# Nanobody edits against a Cronobacter peptidoglycan-binding domain-containing protein

Target sequence: MRHYHKPRIFRLSGSVGACSSNNSEDVAKIQENIIEAGYSRKTGRSIKRDDKCSADTIEAIRWYQRLLNISVTGLCQSHGYLVC

Starting nanobody, the initial template (numbered sequentially along the chain): EVQLVESGGGLVEAGGSLRLSCVASGLTSDDFVMAWFRQVPGQEREFVSHILWSDGDTYYADSVKGRFTISRDNAKNAMYLQMNELKPDDTAVYYCAALTYFDDDGGYYIPKLFWGQGTQVTVSS

Predicted complex (target, then binder):
Amino acid sequence: MRHYHKPRIFRLSGSVGACSSNNSEDVAKIQENIIEAGYSRKTGRSIKRDDKCSADTIEAIRWYQRLLNISVTGLCQSHGYLVC
Amino acid sequence: EVQLVESGGGLVEAGGSLRLSCVASGLTSDDFVMAWFRQVPGQEREFVSHILWSDGDTYYADSVKGRFTISRDNAKNAMYLQMNELKPDDTAVYYCAALTYFDDDGGYYIPKLFWGQGTQVTVSS
């Protein structure tokens, strides 16, 4: 049986970023999507899958927003499938 | 390749209705989101509504709740926006958007955000 990992499109329960609710499940999902998009290979930086919205995670969110060619805020909003 | 084609824009009097359409081609799974955004010159694109393709879950910006209805035809990969009770403030270019993921050969899942060319909606008073 093959195990198959794929980023999921999901709606956040709250915002992720500076001065945000930063629910640990939401932070974990965002971190996983960034890692699976190749953050370390493409930037030479890393983030942990630690469910904490540290400064490193906020910088990684900015990178992900650049990849999507959207506003680079470091903040993923709760309705924002298409913004982060 | 993914292509999004909007139609249905036009000029309408305040209080009137329009129905926008977006037909997507090149999407190969159900695991994507389609959305409407709108843009007034000099401003960033504003979120209007989205629909998650896998289960039909919808969400609306507060400014359009109760007036706009997003819907889909799953067999045609087509999305619609029924716009009722139009106001001059709804005047904008409306863009269809789609978010999906692509596998690359290195084992990464690359997010891609696709945009249509836009369709003008003008609401006169």
């Amino acid at each position: 049986m093959r195990h198959y990992h794929k980023p999921r499109i999901f709606r956040l329960s709250g915002s992720v970023g500076a001065c945000s609710s930063n629910n640990s499940e939401d932070v974990a999902k965002i971190q996983e999507n960034i890692i699976e998009a190749g953050y370390s290979r493409k930037t030479g930086r890393s983030i942990k899958r630690d469910d904490k919205c540290s400064a490193d995670t906020i910088e990684a969110i900015r990178w992900y927003q650049r990849l999507l060619n959207i506003s680079v805020t470091g903040l993923c909003q709760s309705h924002g499938y298409l913004v982060c | 390749e993914v292509q999004l084609v909007e139609s249905g824009g036009g000029l309408v009097e305040a209080g009137g209705s329009l129905r926008l359409s977006c037909v997507a081609s090149g999407l190969t799974s159900d695991d994507f989101v389609m959305a409407w955004f709108r843009q007034v010159p000099g401003q960033e694109r504003e979120f209007v509504s989205h629909i998650l393709w896998s289960d039909g879950d919808t969400y609306y910006a507060d400014s359009v709740k109760g007036r706009f209805t997003i819907s889909r035809d799953n067999a045609k990969n087509a999305m619609y926006l029924q716009m009722n009770e139009l106001k001059p403030d709804d005047t904008a270019v409306y863009y269809c958007a789609a978010l999906t993921y692509f596998d690359d050969d290195g084992g990464y899942y690359i997010p891609k955000l696709f945009w249509g060319q836009g369709t003008q909606v003008t609401v006169s008073s």

All structures were modeled, so every effect on binding is a prediction rather than a measurement.

## 1. Mutant L113V

With L113V, predicted affinity fell below the template's. Binder L113, in CDR3, had only grazed target L68, I70 and L82. Valine settled against L68 and L82, while binder Y109 lost its hydrogen bond to the target H5 backbone. These small shifts did not clearly explain the decline, and leucine was kept.

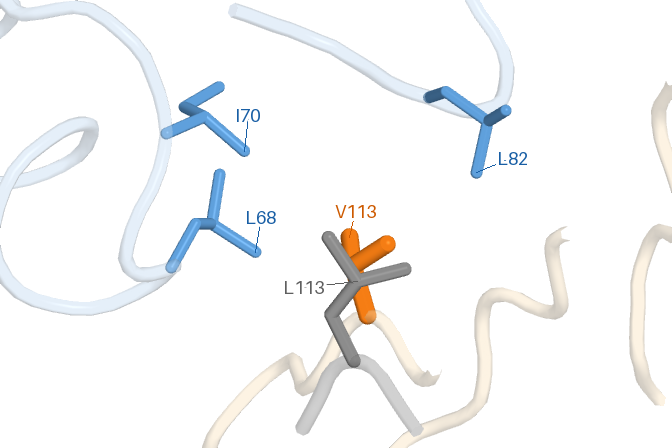
L113V near target L68, I70 and L82, with the old side chain gray, the new one orange and target residues blue. Each close-up shows one of several predicted models, with close polar atoms joined by dashes; the text goes by what most predictions agree on, which may be fewer bonds.

## 2. Mutant Y108H

Taken on its own, Y108H appeared binding-neutral in the model and was not adopted. Like the CDR3 tyrosine, histidine lay against target E36, A37, G38 and R41, and it also reached target Y4. Binder T58 gained a backbone hydrogen bond to target R11, while binder Y109 lost its bond to target H5. A smaller aromatic ring seemed sufficient for this surface.

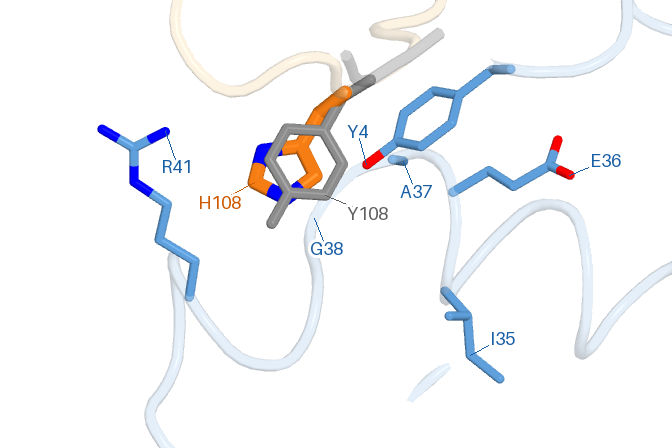
Y108H beside target E36, A37, G38 and R41.

## 3. Mutant L99W

The predicted binding outcome for L99W, relative to the template, was a loss. The CDR3 leucine had touched target L82, and tryptophan extended this to target I9 and V83. Binder L52 and D57 also picked up target Y81. The added contacts did not account for the result, although the bulky indole may have been awkward to accommodate. The edit was discarded.

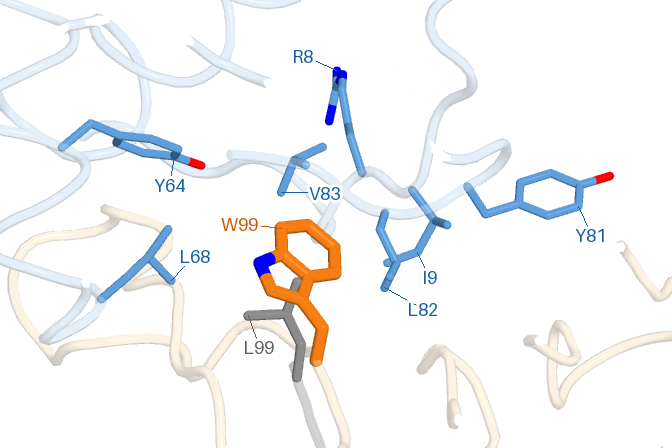
L99W among target I9, Y81, L82 and V83.

## 4. Mutant D31W, D104T, I110Y

Together, D31W, D104T and I110Y were predicted to impair binding severely. In the template, binder D31 (CDR1) brushed target K6 and I9, binder D104 (CDR3) had no persistent partner, and binder I110 (CDR3) rested on target A37. The mutant could not be placed reliably, so the damage could not be traced to any one edit. None was kept.

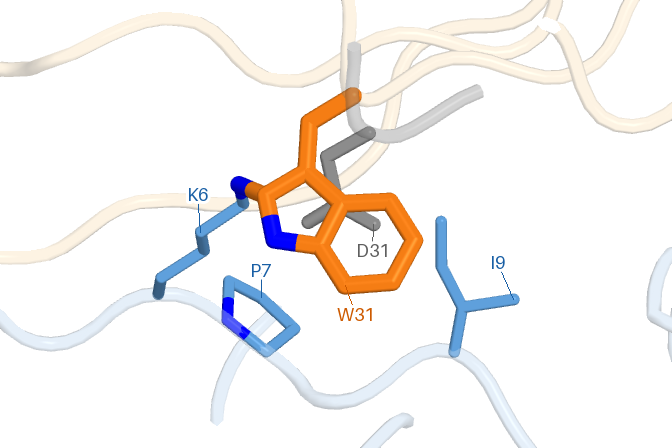
D31W near target K6, P7 and I9.

## 5. Mutant L113F

The L113F variant was a weaker predicted binder than the template and was dropped. Its binding mode was too uncertain to show what replaced leucine's light contact with target L68, I70 and L82. Since valine had also fared worse, this hydrophobic site may suit leucine's size and shape better than a shorter branch or a rigid ring.

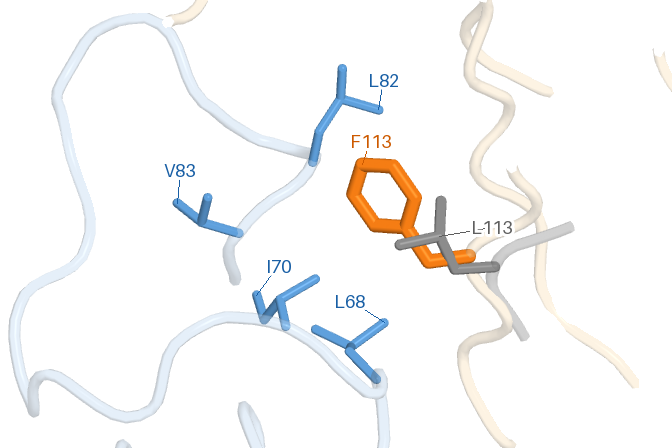
L113F near target L68, I70, L82 and V83.

## 6. Mutant Y101R

With Y101R, predicted affinity stayed level, and the template was unchanged. The CDR3 tyrosine had contacted target P7 and I9 and hydrogen-bonded to target N33 and Y64. Arginine kept P7 and N33, bonded to the P7 backbone and formed a salt bridge with target E36, but gave up I9 and Y64. Binder D31 gained a bond to the target I9 backbone as binder Y109 lost its bond to target H5. These gains and losses plausibly canceled.

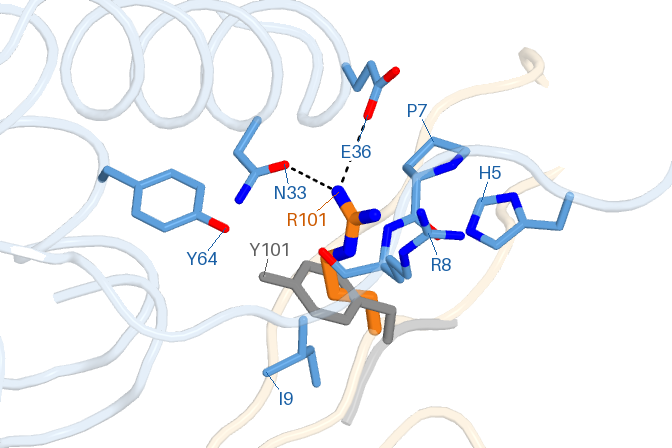
Y101R among target P7, I9, N33, E36 and Y64.

## 7. Mutant A35M

In isolation, A35M appeared to leave predicted binding unchanged and was not retained. The CDR1 alanine had touched target L82, whereas the longer, flexible methionine found no lasting partner. The bond from binder Y109 to target H5 again disappeared, suggesting that neither contact mattered much.

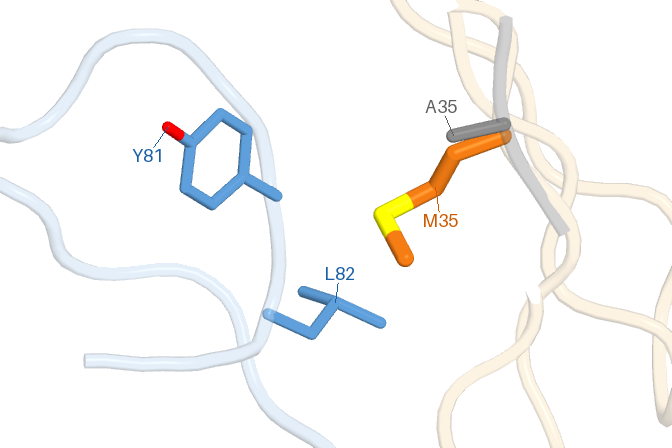
A35M near target Y81 and L82.

## 8. Mutant P111N

Against the template, the computed outcome for P111N was a large loss, and proline was kept. Binder P111, in CDR3, had nestled against the helical target residues Y64, L67 and L68. With asparagine, no dependable complex emerged. Proline probably both stiffened the loop and covered this hydrophobic patch, roles poorly served by a flexible, polar amide.

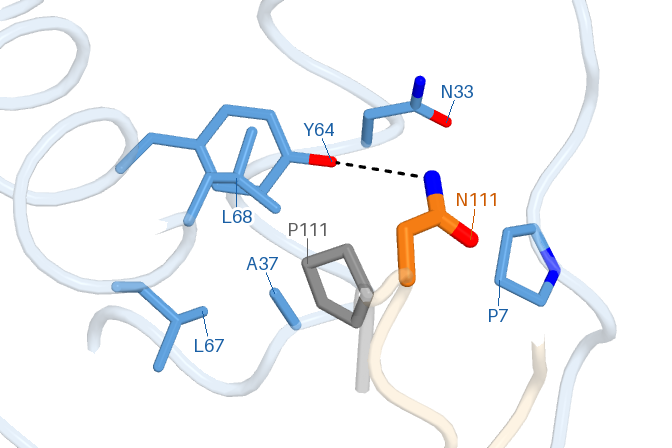
P111N beside target Y64, L67 and L68.

## 9. Mutant Y101I

Y101I was a predicted improvement on this target and became the template. Isoleucine gave up tyrosine's contact with target P7 and its hydrogen bonds to target N33 and Y64, lying instead against target R8 and I9. Binder D31 gained bonds to the backbone of both R8 and I9. Side-chain contact with target E36 passed from binder Y108 to binder Y109, which lost its bond to target H5. A compact hydrophobe may have let the target loop sit closer to CDR1 than tyrosine or arginine allowed.

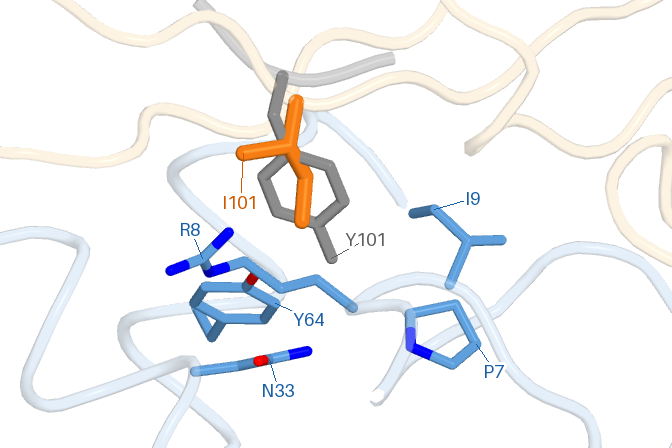
Y101I among target P7, R8, I9, N33 and Y64.

## 10. Mutant Y108V

The Y108V variant was predicted to bind far more weakly than the new template and was rejected. Tyrosine had spanned target A37, G38 and R41, but valine reached only A37. Binder Y109 shifted from target R8 to K6 and P7, and binder D31 lost its bonds to the target backbone. Given the earlier tolerance of histidine, this site seemed to need the reach and flat face of a ring.

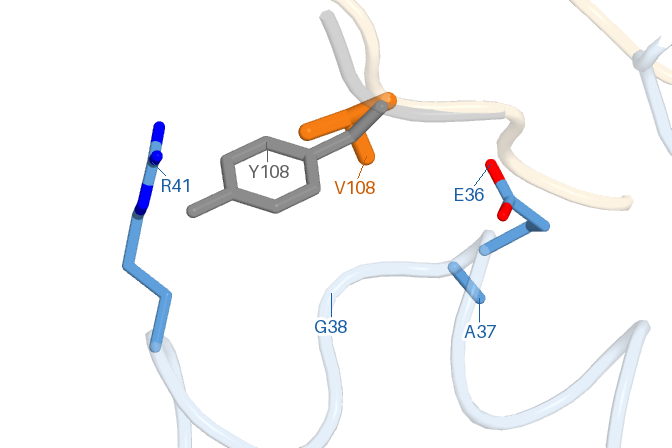
Y108V beside target A37, G38 and R41.

## 11. Mutant Y108H

With Y108H, now on the I101 template, predicted affinity was again flat, and tyrosine stayed. Histidine preserved the contacts with target A37, G38 and R41 and added E36, while binder V33 gained target L82. Binder D31 lost its bonds to the target R8 and I9 backbone here too, which suggested that valine's penalty arose mainly from poorer coverage at position 108.

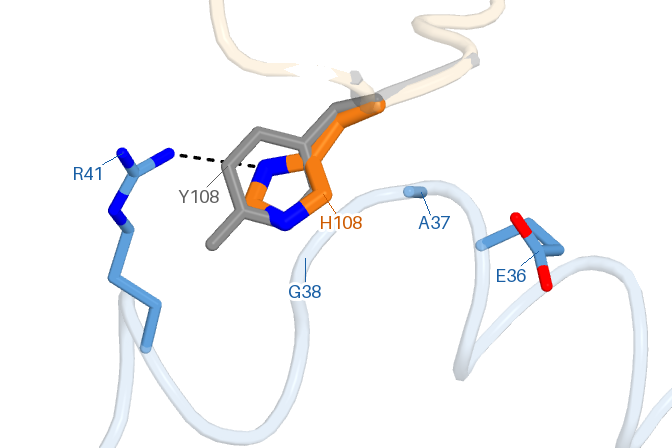
Y108H against target E36, A37, G38 and R41.

## 12. Mutant D31T

By itself, D31T appeared to disfavor modeled binding strongly and was discarded. The binder's aspartate had touched target P7 and I9 and hydrogen-bonded to the R8 and I9 backbone. The threonine mutant had no trustworthy placement. A carboxylate may suit this basic target loop, although the preceding mutant had lost the same bonds without penalty, so they were not the whole explanation.

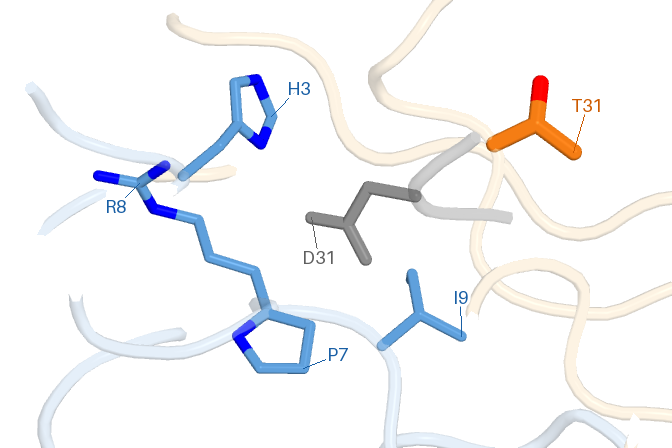
D31T laid onto the template's pose, near target P7, R8 and I9.

## 13. Mutant A35Y, H50W, L99I, Y109Q

The predicted outcome for A35Y, H50W, L99I and Y109Q was a gain over the template, and all were carried forward. Binder Y35 kept the contact that alanine had by then made with target Y81 and added a hydrogen bond to the target L82 backbone. In CDR2, W50 retained histidine's contact with target R11, reached target L82 and bonded to the target S78 backbone. Binder I99 exchanged target I9 for L68 while keeping Y81 and V83.

Binder Q109 preserved tyrosine's contacts with target R8 and E36 and added a hydrogen bond to R8, which also formed salt bridges with binder D31 and D103. Binder V33 lost target Y81, and binder Y59 lost target R11. Large rings able to donate hydrogen bonds plausibly suited the target's S78–L82 loop, but no edit could be credited separately.

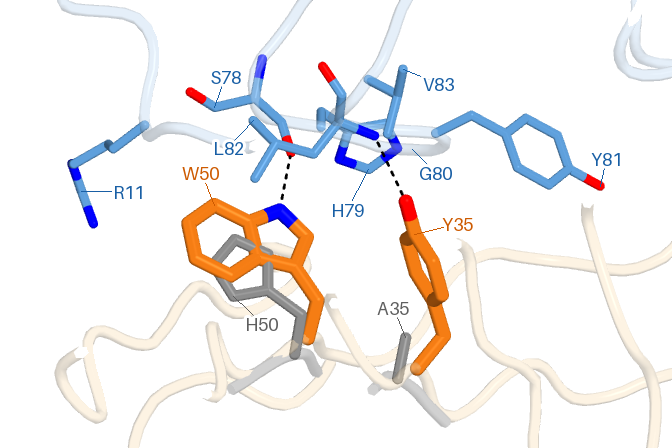
H50W and A35Y beside target R11, S78, Y81 and L82.

## 14. Mutant D31Y, F32T, Y59L

The combination of D31Y, F32T and Y59L was a predicted impairment and was not kept. Binder Y31 touched target K6 in place of aspartate's salt bridge to R8 and bond to the I9 backbone. Binder T32, like phenylalanine, only skimmed target I9. In CDR2, L59 held target H79 but lost S78. Binder I101 and D103 also let go of target R8, a loss that may have outweighed new contacts from binder D104 to target K42 and binder Q109 to target P7.

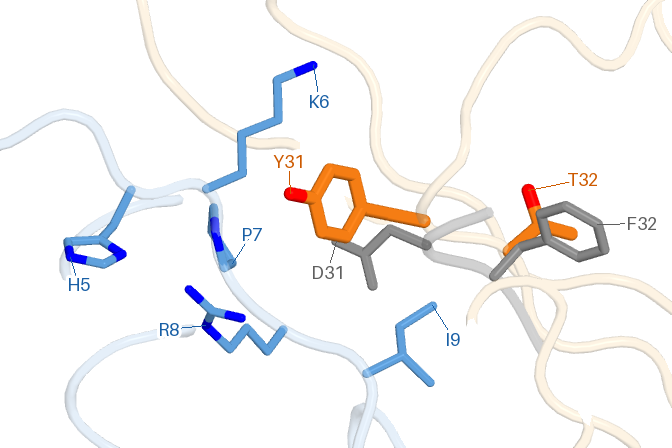
D31Y and F32T near target K6, R8 and I9.

## 15. Mutant F32A, Q109Y, I110H

The variant with F32A, Q109Y and I110H was a much weaker predicted binder than the template and was set aside. Binder position 32 stayed marginal to target I9. Binder Y109 moved to target K6 and P7, abandoning glutamine's bonds to R8 and the E36 backbone, and binder H110 left target A37 for L67. Binder I101 and D103 lost target R8, and binder W50 lost its bond to target S78, though binder I101 gained target P7 and binder D104 paired with target K42. Tyrosine had made the E36 bond in earlier templates, so the combination may have displaced CDR3.

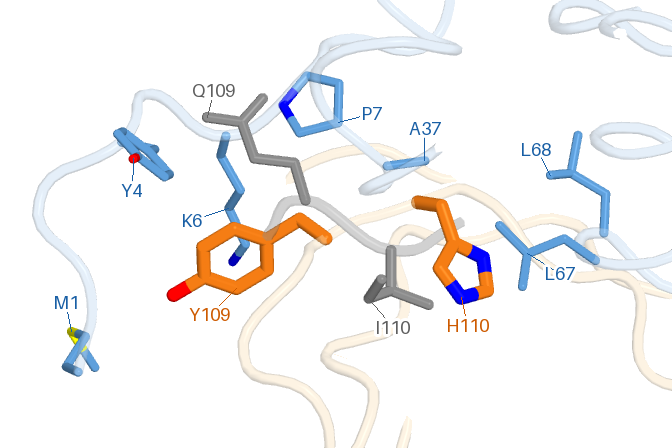
Q109Y and I110H near target K6, P7, A37 and L67.

## 16. Mutant F102V, D103E, Q109G

With F102V, D103E and Q109G, predicted affinity rose, and this mutant became the template. Binder position 102 had no stable target contact before or after, and both binder E103 and D31 were left without a salt bridge to target R8. Binder G109 kept the main-chain bond to target E36 and bonded to R8 through its own backbone. Binder D104 and Y108 both engaged target K42. Glycine's flexibility may have helped CDR3 settle against the target, although its effect was not isolated.

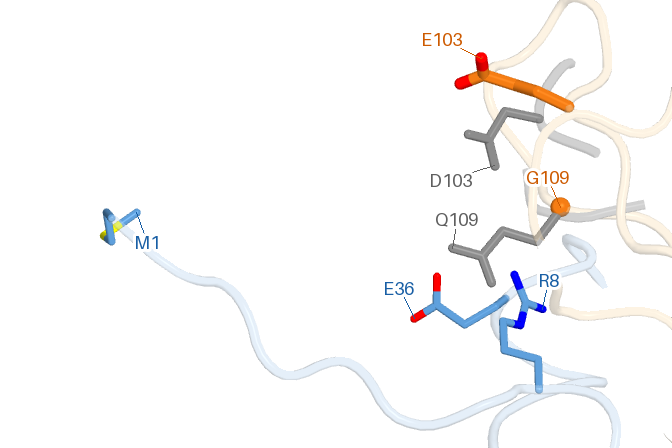
Q109G and D103E near target R8 and E36.

## 17. Mutant D31N, D57E, I101R, G109Q

Taken together, D31N, D57E, I101R and G109Q appeared to weaken modeled binding greatly, and none was adopted. Binder N31 kept only the bond to the target I9 backbone, binder R101 traded target R8 and I9 for P7, and binder Q109 bonded to target E36 but not R8. In CDR2, E57 preserved the salt bridge to target R11, yet binder W50, L52 and T58 lost their links to target S78, F10 and R11, respectively. Arginine and glutamine had each been tolerated earlier, so the combined retreat from the target's R8–R11 stretch was a plausible cause.

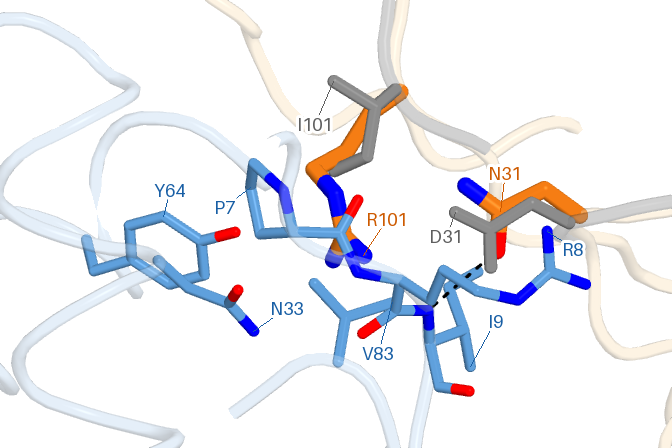
I101R and D31N near target P7, R8 and I9.

## 18. Mutant T58D

Compared with the template, the predicted outcome for T58D was a loss, and threonine was retained. Binder T58, in CDR2, had hydrogen-bonded through its backbone to target R11, whereas aspartate only grazed that residue. Despite the complementary charge, no salt bridge formed. The β-branched threonine may have held the backbone in a better position.

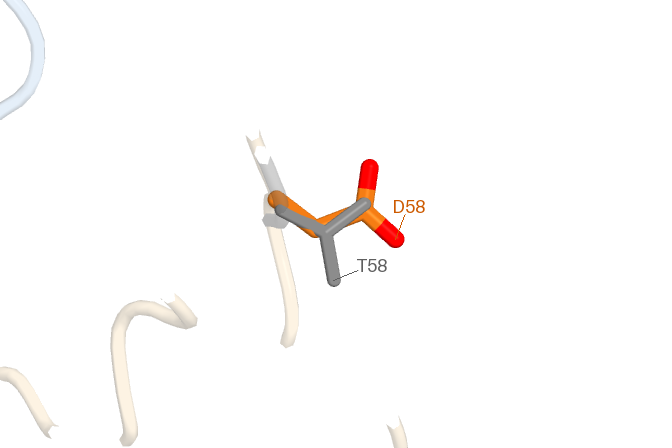
Close-up of T58D, with no target residue near enough to be drawn.

## Best design and the target's preferences

Mutant 16 was the best design, with a confidently modeled interface and far better predicted binding than the start. It carried A35Y, H50W, L99I, Y101I, F102V, D103E and Y109G.

Final sequence: EVQLVESGGGLVEAGGSLRLSCVASGLTSDDFVMYWFRQVPGQEREFVSWILWSDGDTYYADSVKGRFTISRDNAKNAMYLQMNELKPDDTAVYYCAAITIVEDDGGYGIPKLFWGQGTQVTVSS

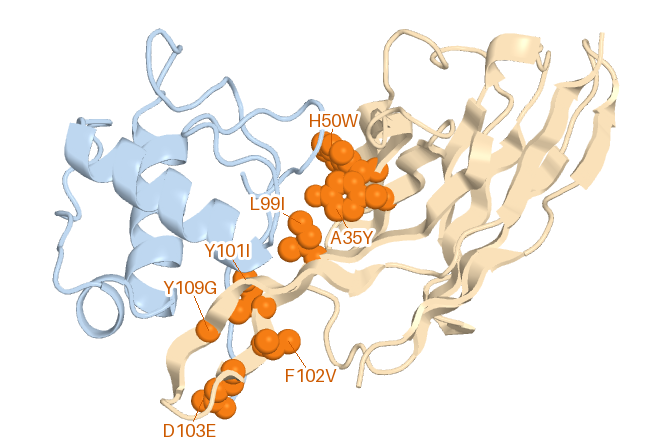
The final complex, with the target pale blue, the binder pale orange and side chains that differ from the start as orange spheres.

Along the target's P7–R11 loop, the predictions favored aspartate at binder position 31, a compact hydrophobe at 101 and threonine at 58, with binder D57 pairing with target R11. On the target's helical face, they favored an aromatic ring at binder position 108, over A37, G38 and R41, and proline at 111, against Y64, L67 and L68. Leucine was preferred at binder position 113, which finally rested on target Y81.

Other preferences rested only on combined edits. Binder Y35 and W50 bonded to the backbone of the target's S78–L82 loop, binder I99 met target L68, and binder G109 made backbone bonds to target R8 and E36. Binder I110, on target A37, was replaced only in mutants that fared much worse.

The predictions argued against replacing binder D31 or P111, placing valine at 108, or introducing bulky rings at 99 or 113. Extra contacts and salt bridges were not enough on their own, and the favored designs paired well-fitted side chains with backbone hydrogen bonds.